# Substitutions in a minibinder against a Paenibacillus FeS cluster biogenesis domain

The starting design was a helical minibinder of 94 residues, modelled with its first two helices against an FeS cluster biogenesis domain-containing protein from Paenibacillus. All structures and binding outcomes here are predictions, with no affinity measurements behind them.

Target sequence: MRIEVRDAAERAIINRLGGSGFTLKLVYDSEGCGCAVSGVPQIWVIDPIEPSADNPAAALSPVLILYEKRQEVFFEEQMRLDYDTEKKAFQLKSDQQIYNAGITLLDKRSAAGERR

Starting binder sequence: QKAKKKALLDEGEFKKKLNQEYFTVIMQRLRGILLPYIQNGNYDLPKAKKLFKKVRKKLAKELSKKTFTNEEDVEKFAEKFAKEFEKELEKVLR

Binder helix 1 ran from the target's Q96–I98 loop, past its Y28, to a short target helix spanning K69–F74. Binder helix 2 met that short helix around E72 and V73. Each variant was compared with its parent, the best design up to that point.

## Q39I

Binder Q39, in helix 1, hydrogen-bonded to target S30. The predicted grip of the Q39I variant on the target neither tightened nor loosened, and the parent was kept. Isoleucine packed against S30 instead, suggesting that the hydrogen bond was dispensable.

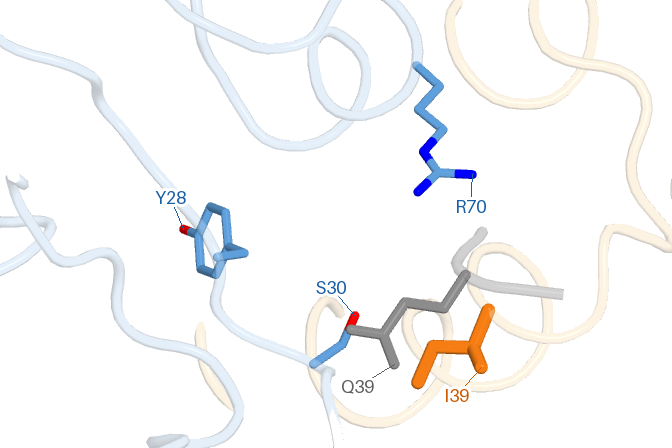
Q39I near target Y28, S30 and R70, with the old side chain gray, the new one orange and target residues blue. Dashes in these pictures mark polar contacts in a single prediction; the discussion ignores those that don't recur across predictions.

## A48F/F52W

In binder helix 2, A48 grazed target V73 and F52 packed against it. A48F/F52W was predicted to preserve the parent's affinity and was not retained. F48 remained peripheral, while W52 reached target F74 and hydrogen-bonded to the V73 backbone. The larger rings were accommodated without evident benefit.

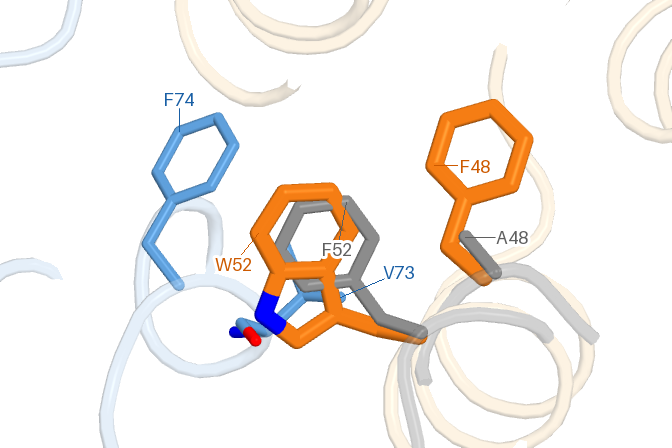
F52W and A48F with target V73 and F74.

## T24Q/R56Y

Binder T24 hydrogen-bonded to the backbone of target I98, and binder R56 lay against target E76. With T24Q/R56Y, the complex was expected to be far less stable, and the pair was discarded. No reliable pose emerged. Lengthening a short hydrogen-bonding side chain or removing a positive charge beside a glutamate could each have been responsible.

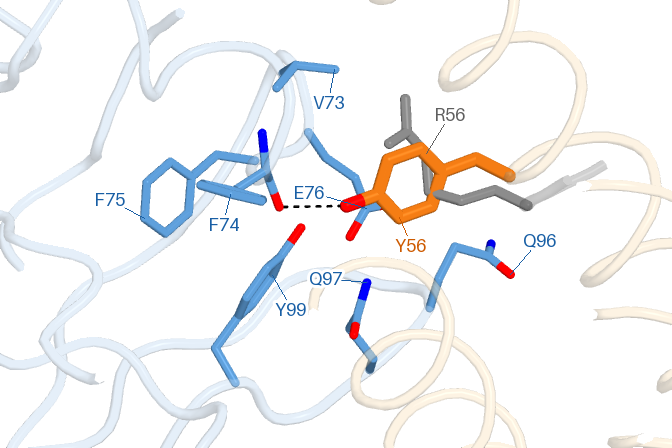
R56Y with target residues including F74, E76 and Q97.

## K49S

Binder K49 packed against target E72 and V73 and formed a salt bridge with E72. Carrying K49S, the binder was essentially unchanged in predicted binding, so the parent stood. Serine only brushed V73, implying that this parent could do without the salt bridge.

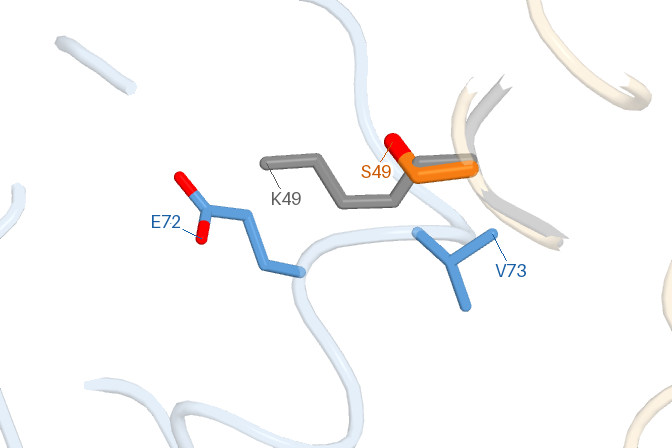
K49S beside target E72 and V73.

## R31F

Binder R31 packed against target Y28, F74 and Y99 and hydrogen-bonded to Y28, Q97 and the G39 backbone. Weaker binding was computed for R31F, which was set aside. Phenylalanine still met Y28 and F74 but lost Y99 and the hydrogen bonds. This site probably suits arginine because its long chain packs against rings while its tip reaches polar groups.

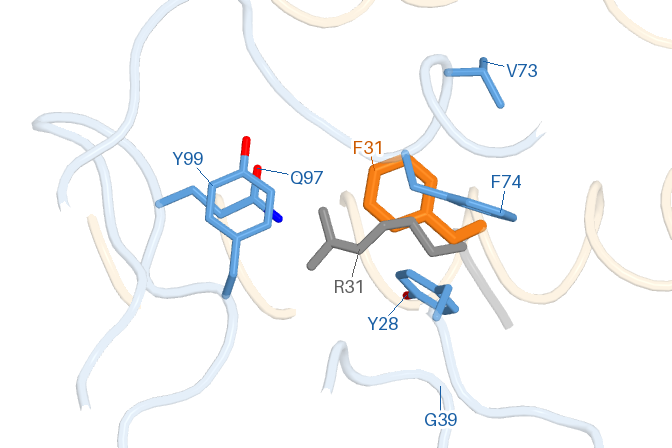
R31F among target Y28, F74, Q97 and Y99.

## F23W/I38V

Binder F23 rested on target Q96 and Q97, and binder I38 on target R70, V73 and F74. The modelled grip loosened with F23W/I38V, and neither substitution was kept. Tryptophan retained its predecessor's partners, but the shorter valine lost V73. Poorer packing may explain the decline, although the substitutions were not separated.

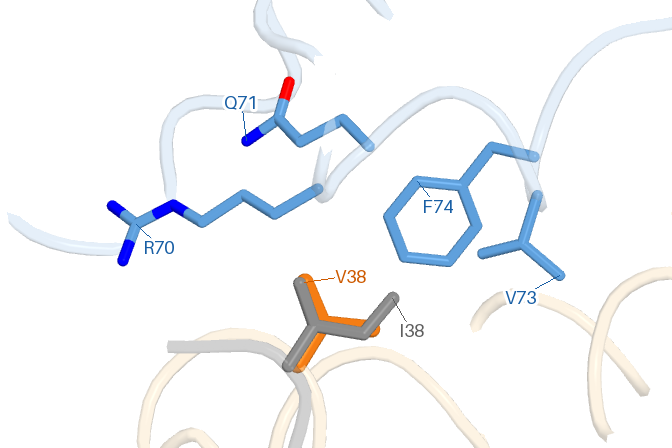
I38V beside target R70, V73 and F74.

## L45E

Binder L45 lay at the fringe of target K69, R70 and V73. L45E was predicted to leave affinity near that of the parent, which was retained. The glutamate sat close to the like charge of target E72, a repulsion perhaps offset by the basic residues nearby.

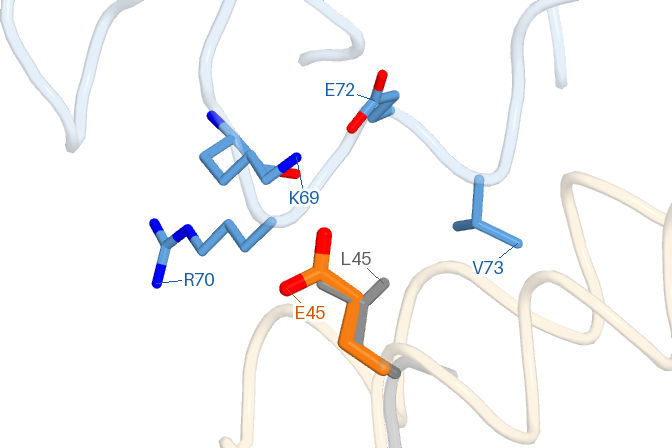
L45E near target K69, R70, E72 and V73.

## V92L

Binder V92, in helix 3, had no persistent contact with the target. With V92L, the complex was expected to be more stable, and this variant became the parent. Leucine also stayed clear of the target. Elsewhere, binder L45 gained packing on target R70, while binder Y43 lost its hydrogen bond to the R70 backbone. These contacts offer no clear explanation, though altered packing within the binder is possible.

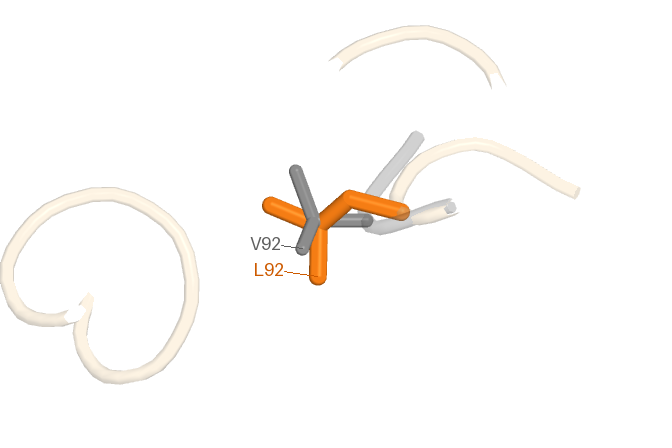
V92L, with no target residue close enough to be drawn.

## Q20M/L35A

Binder Q20 touched target Q96 and hydrogen-bonded to the D95 backbone, while binder L35 packed against target Y28 and F74. Carrying Q20M/L35A, the binder improved in predicted binding, and both substitutions were carried forward. Methionine lay along Q96 and Q97, and alanine kept only F74. Binder R31 also lost its hydrogen bond to target Y28. Flexible nonpolar packing on the loop may have helped, as may reduced bulk at position 35, but neither was tested alone.

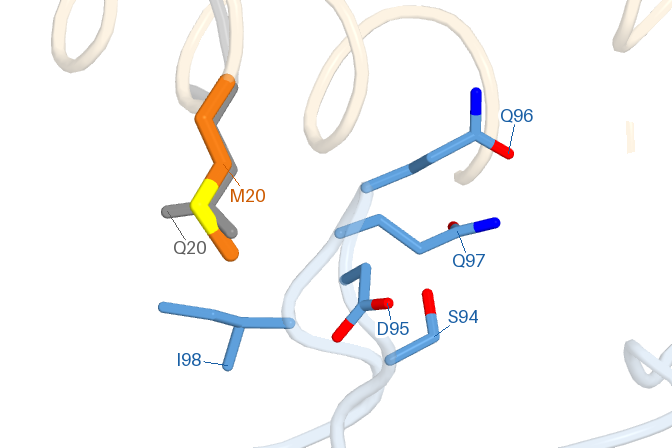
Q20M beside the target loop from S94 to I98.

## N40D

Binder N40 occupied a loop and made no lasting target contact. Binding computed for N40D was about the same, leaving the parent in place. Aspartate likewise found no partner, which probably explains why the added charge mattered little.

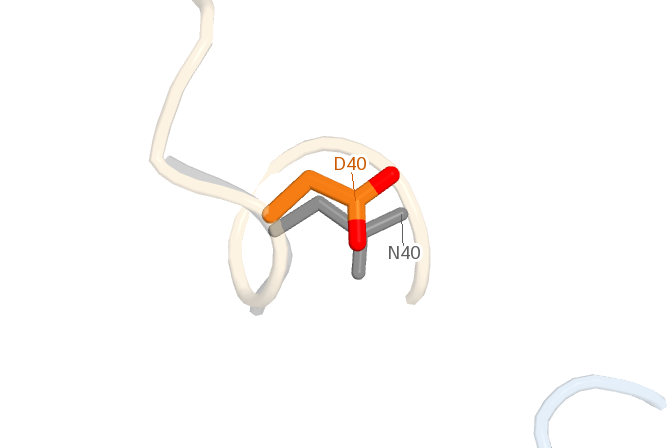
N40D, with no target residue within drawing range.

## K49F

In the current parent, binder K49 still packed against target E72 and V73 and paired with the charge of E72. The predicted grip of the K49F variant loosened greatly, and it was dropped. Phenylalanine touched both residues but could form no salt bridge. Since serine had been tolerated in an earlier parent, a bulky nonpolar ring beside the carboxylate may have cost more than the missing charge.

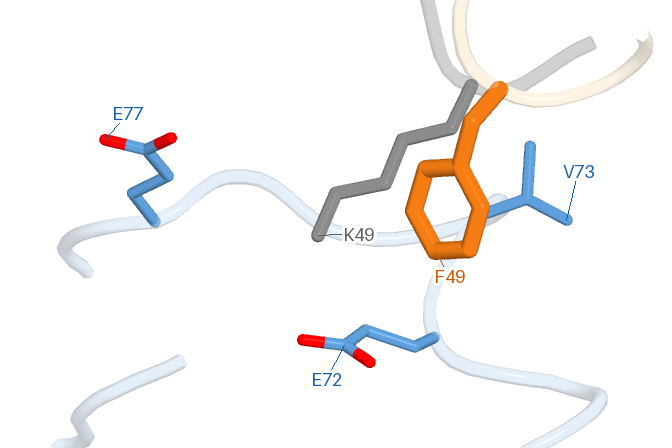
K49F with target E72, V73 and E77.

## M27Y/Q28R

Binder M27 packed against target Q97, and binder Q28 skimmed target S38, G39 and V40. Compared with the parent, M27Y/Q28R was predicted to reduce affinity sharply and was not adopted. The variant could not be placed on the target with confidence. Both side chains grew, so crowding was plausible, but this variant could not show where.

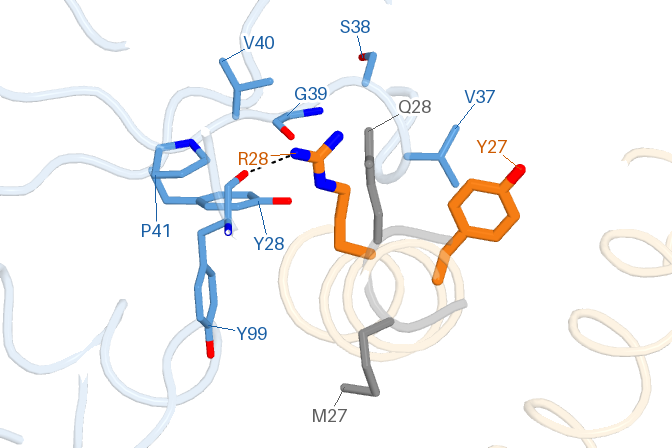
Q28R and M27Y with target residues including S38, G39, V40 and Y99.

## G41E/K50E

Binder G41, in the loop, was in marginal contact with target R70, and binder K50 had no regular target partner. With G41E/K50E, the modelled complex was more stable, and the variant became the parent. Neither glutamate engaged the target steadily, although binder L45 shifted its packing from target R70 to K69. A less positive binder might suit this basic patch, but direct contacts did not explain the gain.

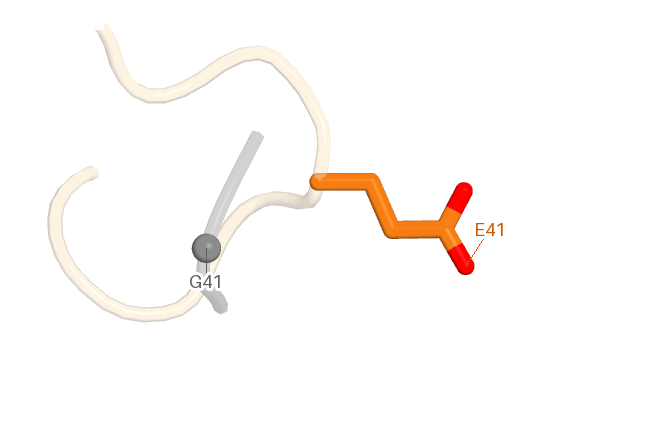
G41E, with the old binder laid onto the new pose and no target residue close enough to be drawn.

## F23R/M27Y

Binder F23 covered target Q96 and Q97, with binder M27 also against Q97. Carrying F23R/M27Y, the binder was severely impaired in predicted binding, so the parent remained. Arginine hydrogen-bonded to the Q96 backbone but lost Q97, while tyrosine touched both glutamines. Binder Y43 also lost its hold on target R70. The recurrence of M27Y cast suspicion on it without isolating its effect.

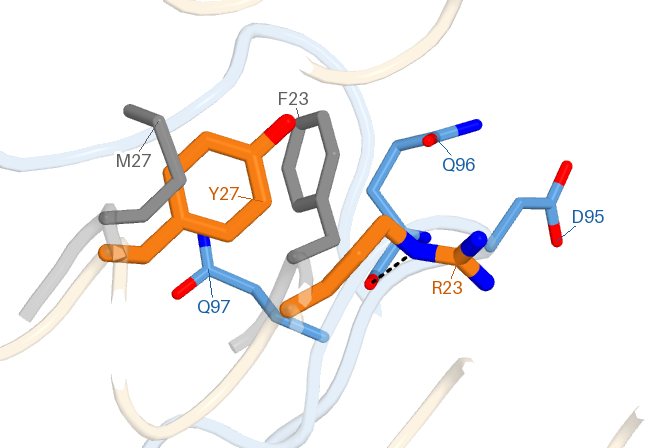
F23R and M27Y beside target D95, Q96 and Q97.

## K49A

Binder K49 had kept its packing on target E72 and V73 and its salt bridge. Weaker binding was computed for K49A, which was not kept. Alanine touched only V73, and binder Y43 came away from target R70. The contrast with K49S may reflect serine's polarity or the different parent, so the salt bridge alone cannot account for this position.

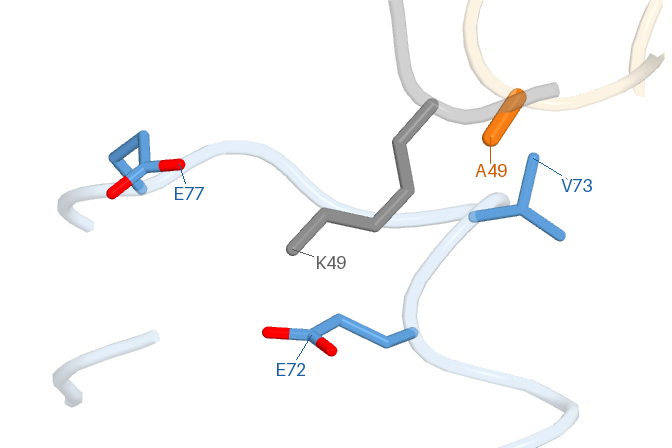
K49A with target E72, V73 and E77.

## Q28R/Q39D

Binder Q28 now packed against target V40, while binder Q39 only grazed target R70. The modelled grip of Q28R/Q39D was neither tighter nor looser, and the parent stood. Arginine extended the packing to target G39, and aspartate remained marginal. Both positions appeared able to accept a charge, at least together.

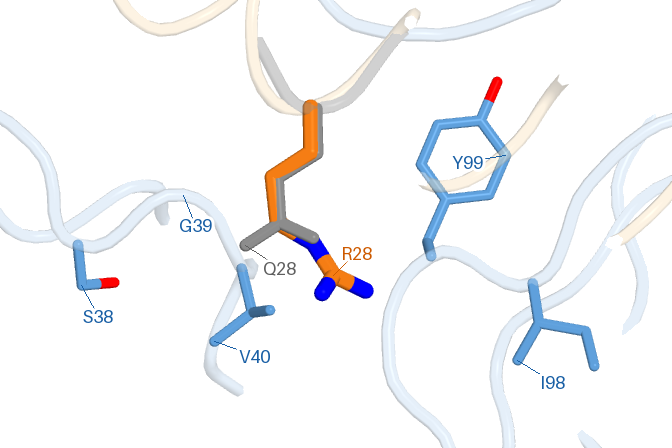
Q28R near target S38, G39, V40, I98 and Y99.

## M27Y

Binder M27 lay against target Q97. Compared with the parent, M27Y alone was predicted to reduce affinity greatly, and methionine was retained. Tyrosine still touched Q97, so no lost contact explained the result. A rigid, polar-tipped ring probably fitted poorly where a flexible chain had lain. This substitution could have accounted for both earlier declines involving it.

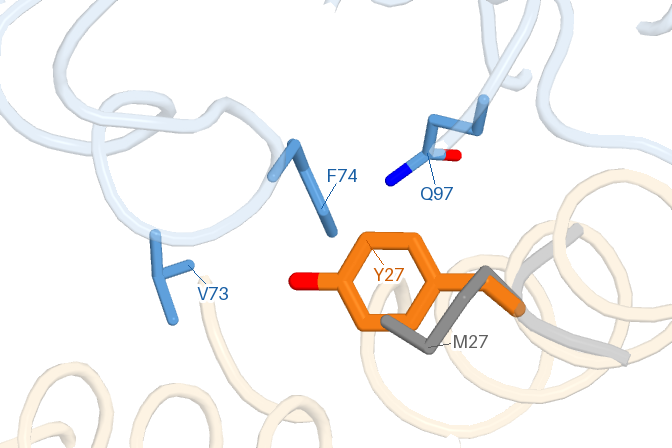
M27Y with target V73, F74 and Q97.

## R31H/F52V

Binder R31 packed against target Y28, F74 and Y99 and hydrogen-bonded to Q97, while binder F52 rested on target V73. With R31H/F52V, the complex was expected to be much less stable, and the pair was discarded. Valine kept V73, but histidine, like phenylalanine before it, lost Y99 and Q97. New polar contacts from binder R56 did not compensate. Arginine's reach again seemed important, although F52V may have contributed.

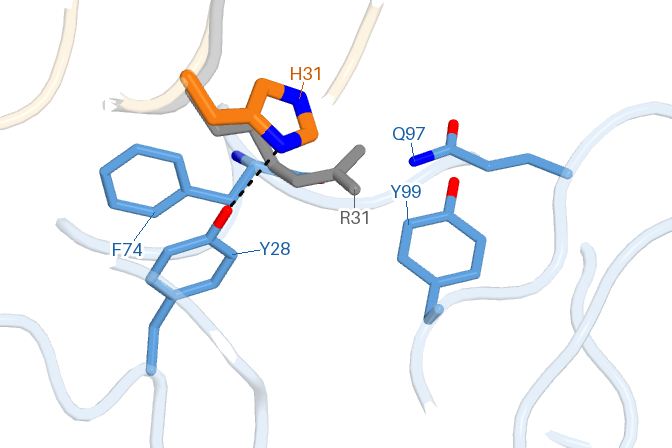
R31H among target Y28, F74, Q97 and Y99.

## E11P/F23H

Binder E11 lay in helix 1 without a steady target contact, and binder F23 packed against target Q96 and Q97. Carrying E11P/F23H, the binder was impaired in predicted binding, and the parent was kept. Proline stayed off the target, histidine retained only Q96, and binder Y43 lost target R70. Either reduced packing or proline's disruption of the helix could have been the cause.

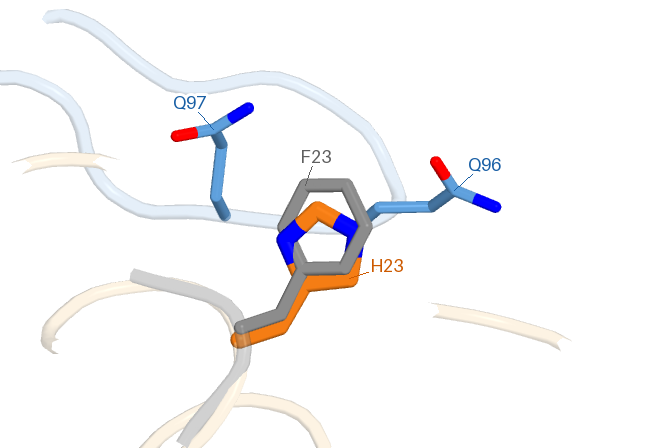
F23H beside target Q96 and Q97.

## The resulting design

The best design carried Q20M/L35A/G41E/K50E/V92L. It was predicted to bind far better than the starting design, with a confidently modelled interface.

Final binder sequence: QKAKKKALLDEGEFKKKLNMEYFTVIMQRLRGILAPYIQNENYDLPKAKELFKKVRKKLAKELSKKTFTNEEDVEKFAEKFAKEFEKELEKLLR

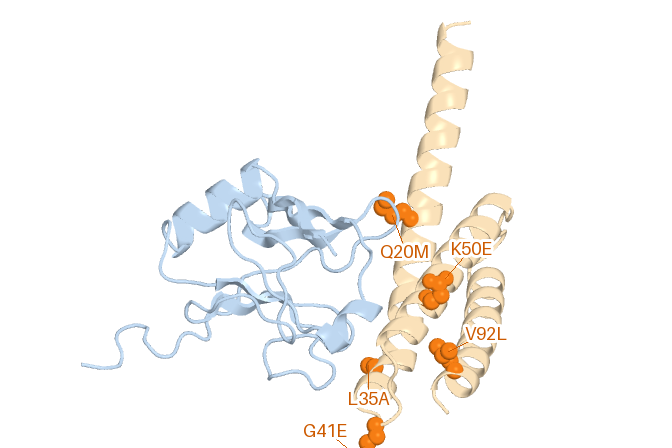
The whole final complex, with the target pale blue, the binder pale orange and side chains that differ from the start as orange spheres.

## What the predictions favor

Along the target's Q96–I98 loop, the predictions favored nonpolar packing from binder M20, F23 and M27, with T24 hydrogen-bonding to the backbone. The clearest preferences were for flexible methionine over tyrosine at position 27, and for arginine at 31, where a long chain with a polar tip spanned target Y28, F74, Y99 and Q97. The evidence for positions 20, 23 and 24 came only from paired substitutions.

Target V73 and F74 were covered by hydrophobic binder residues L34, A35, I38, L45 and F52, with Y43 holding target R70 and R56 against target E76. Beside target E72, binder position 49 appeared to need a polar side chain, with lysine the safest choice. Binder positions 28, 39 and 40 were permissive, and gains also came from glutamates at 41 and 50 together and leucine at 92, all outside the steady interface. The predictions argue against tyrosine at 27, shorter aromatic side chains at 31, and phenylalanine or alanine at 49.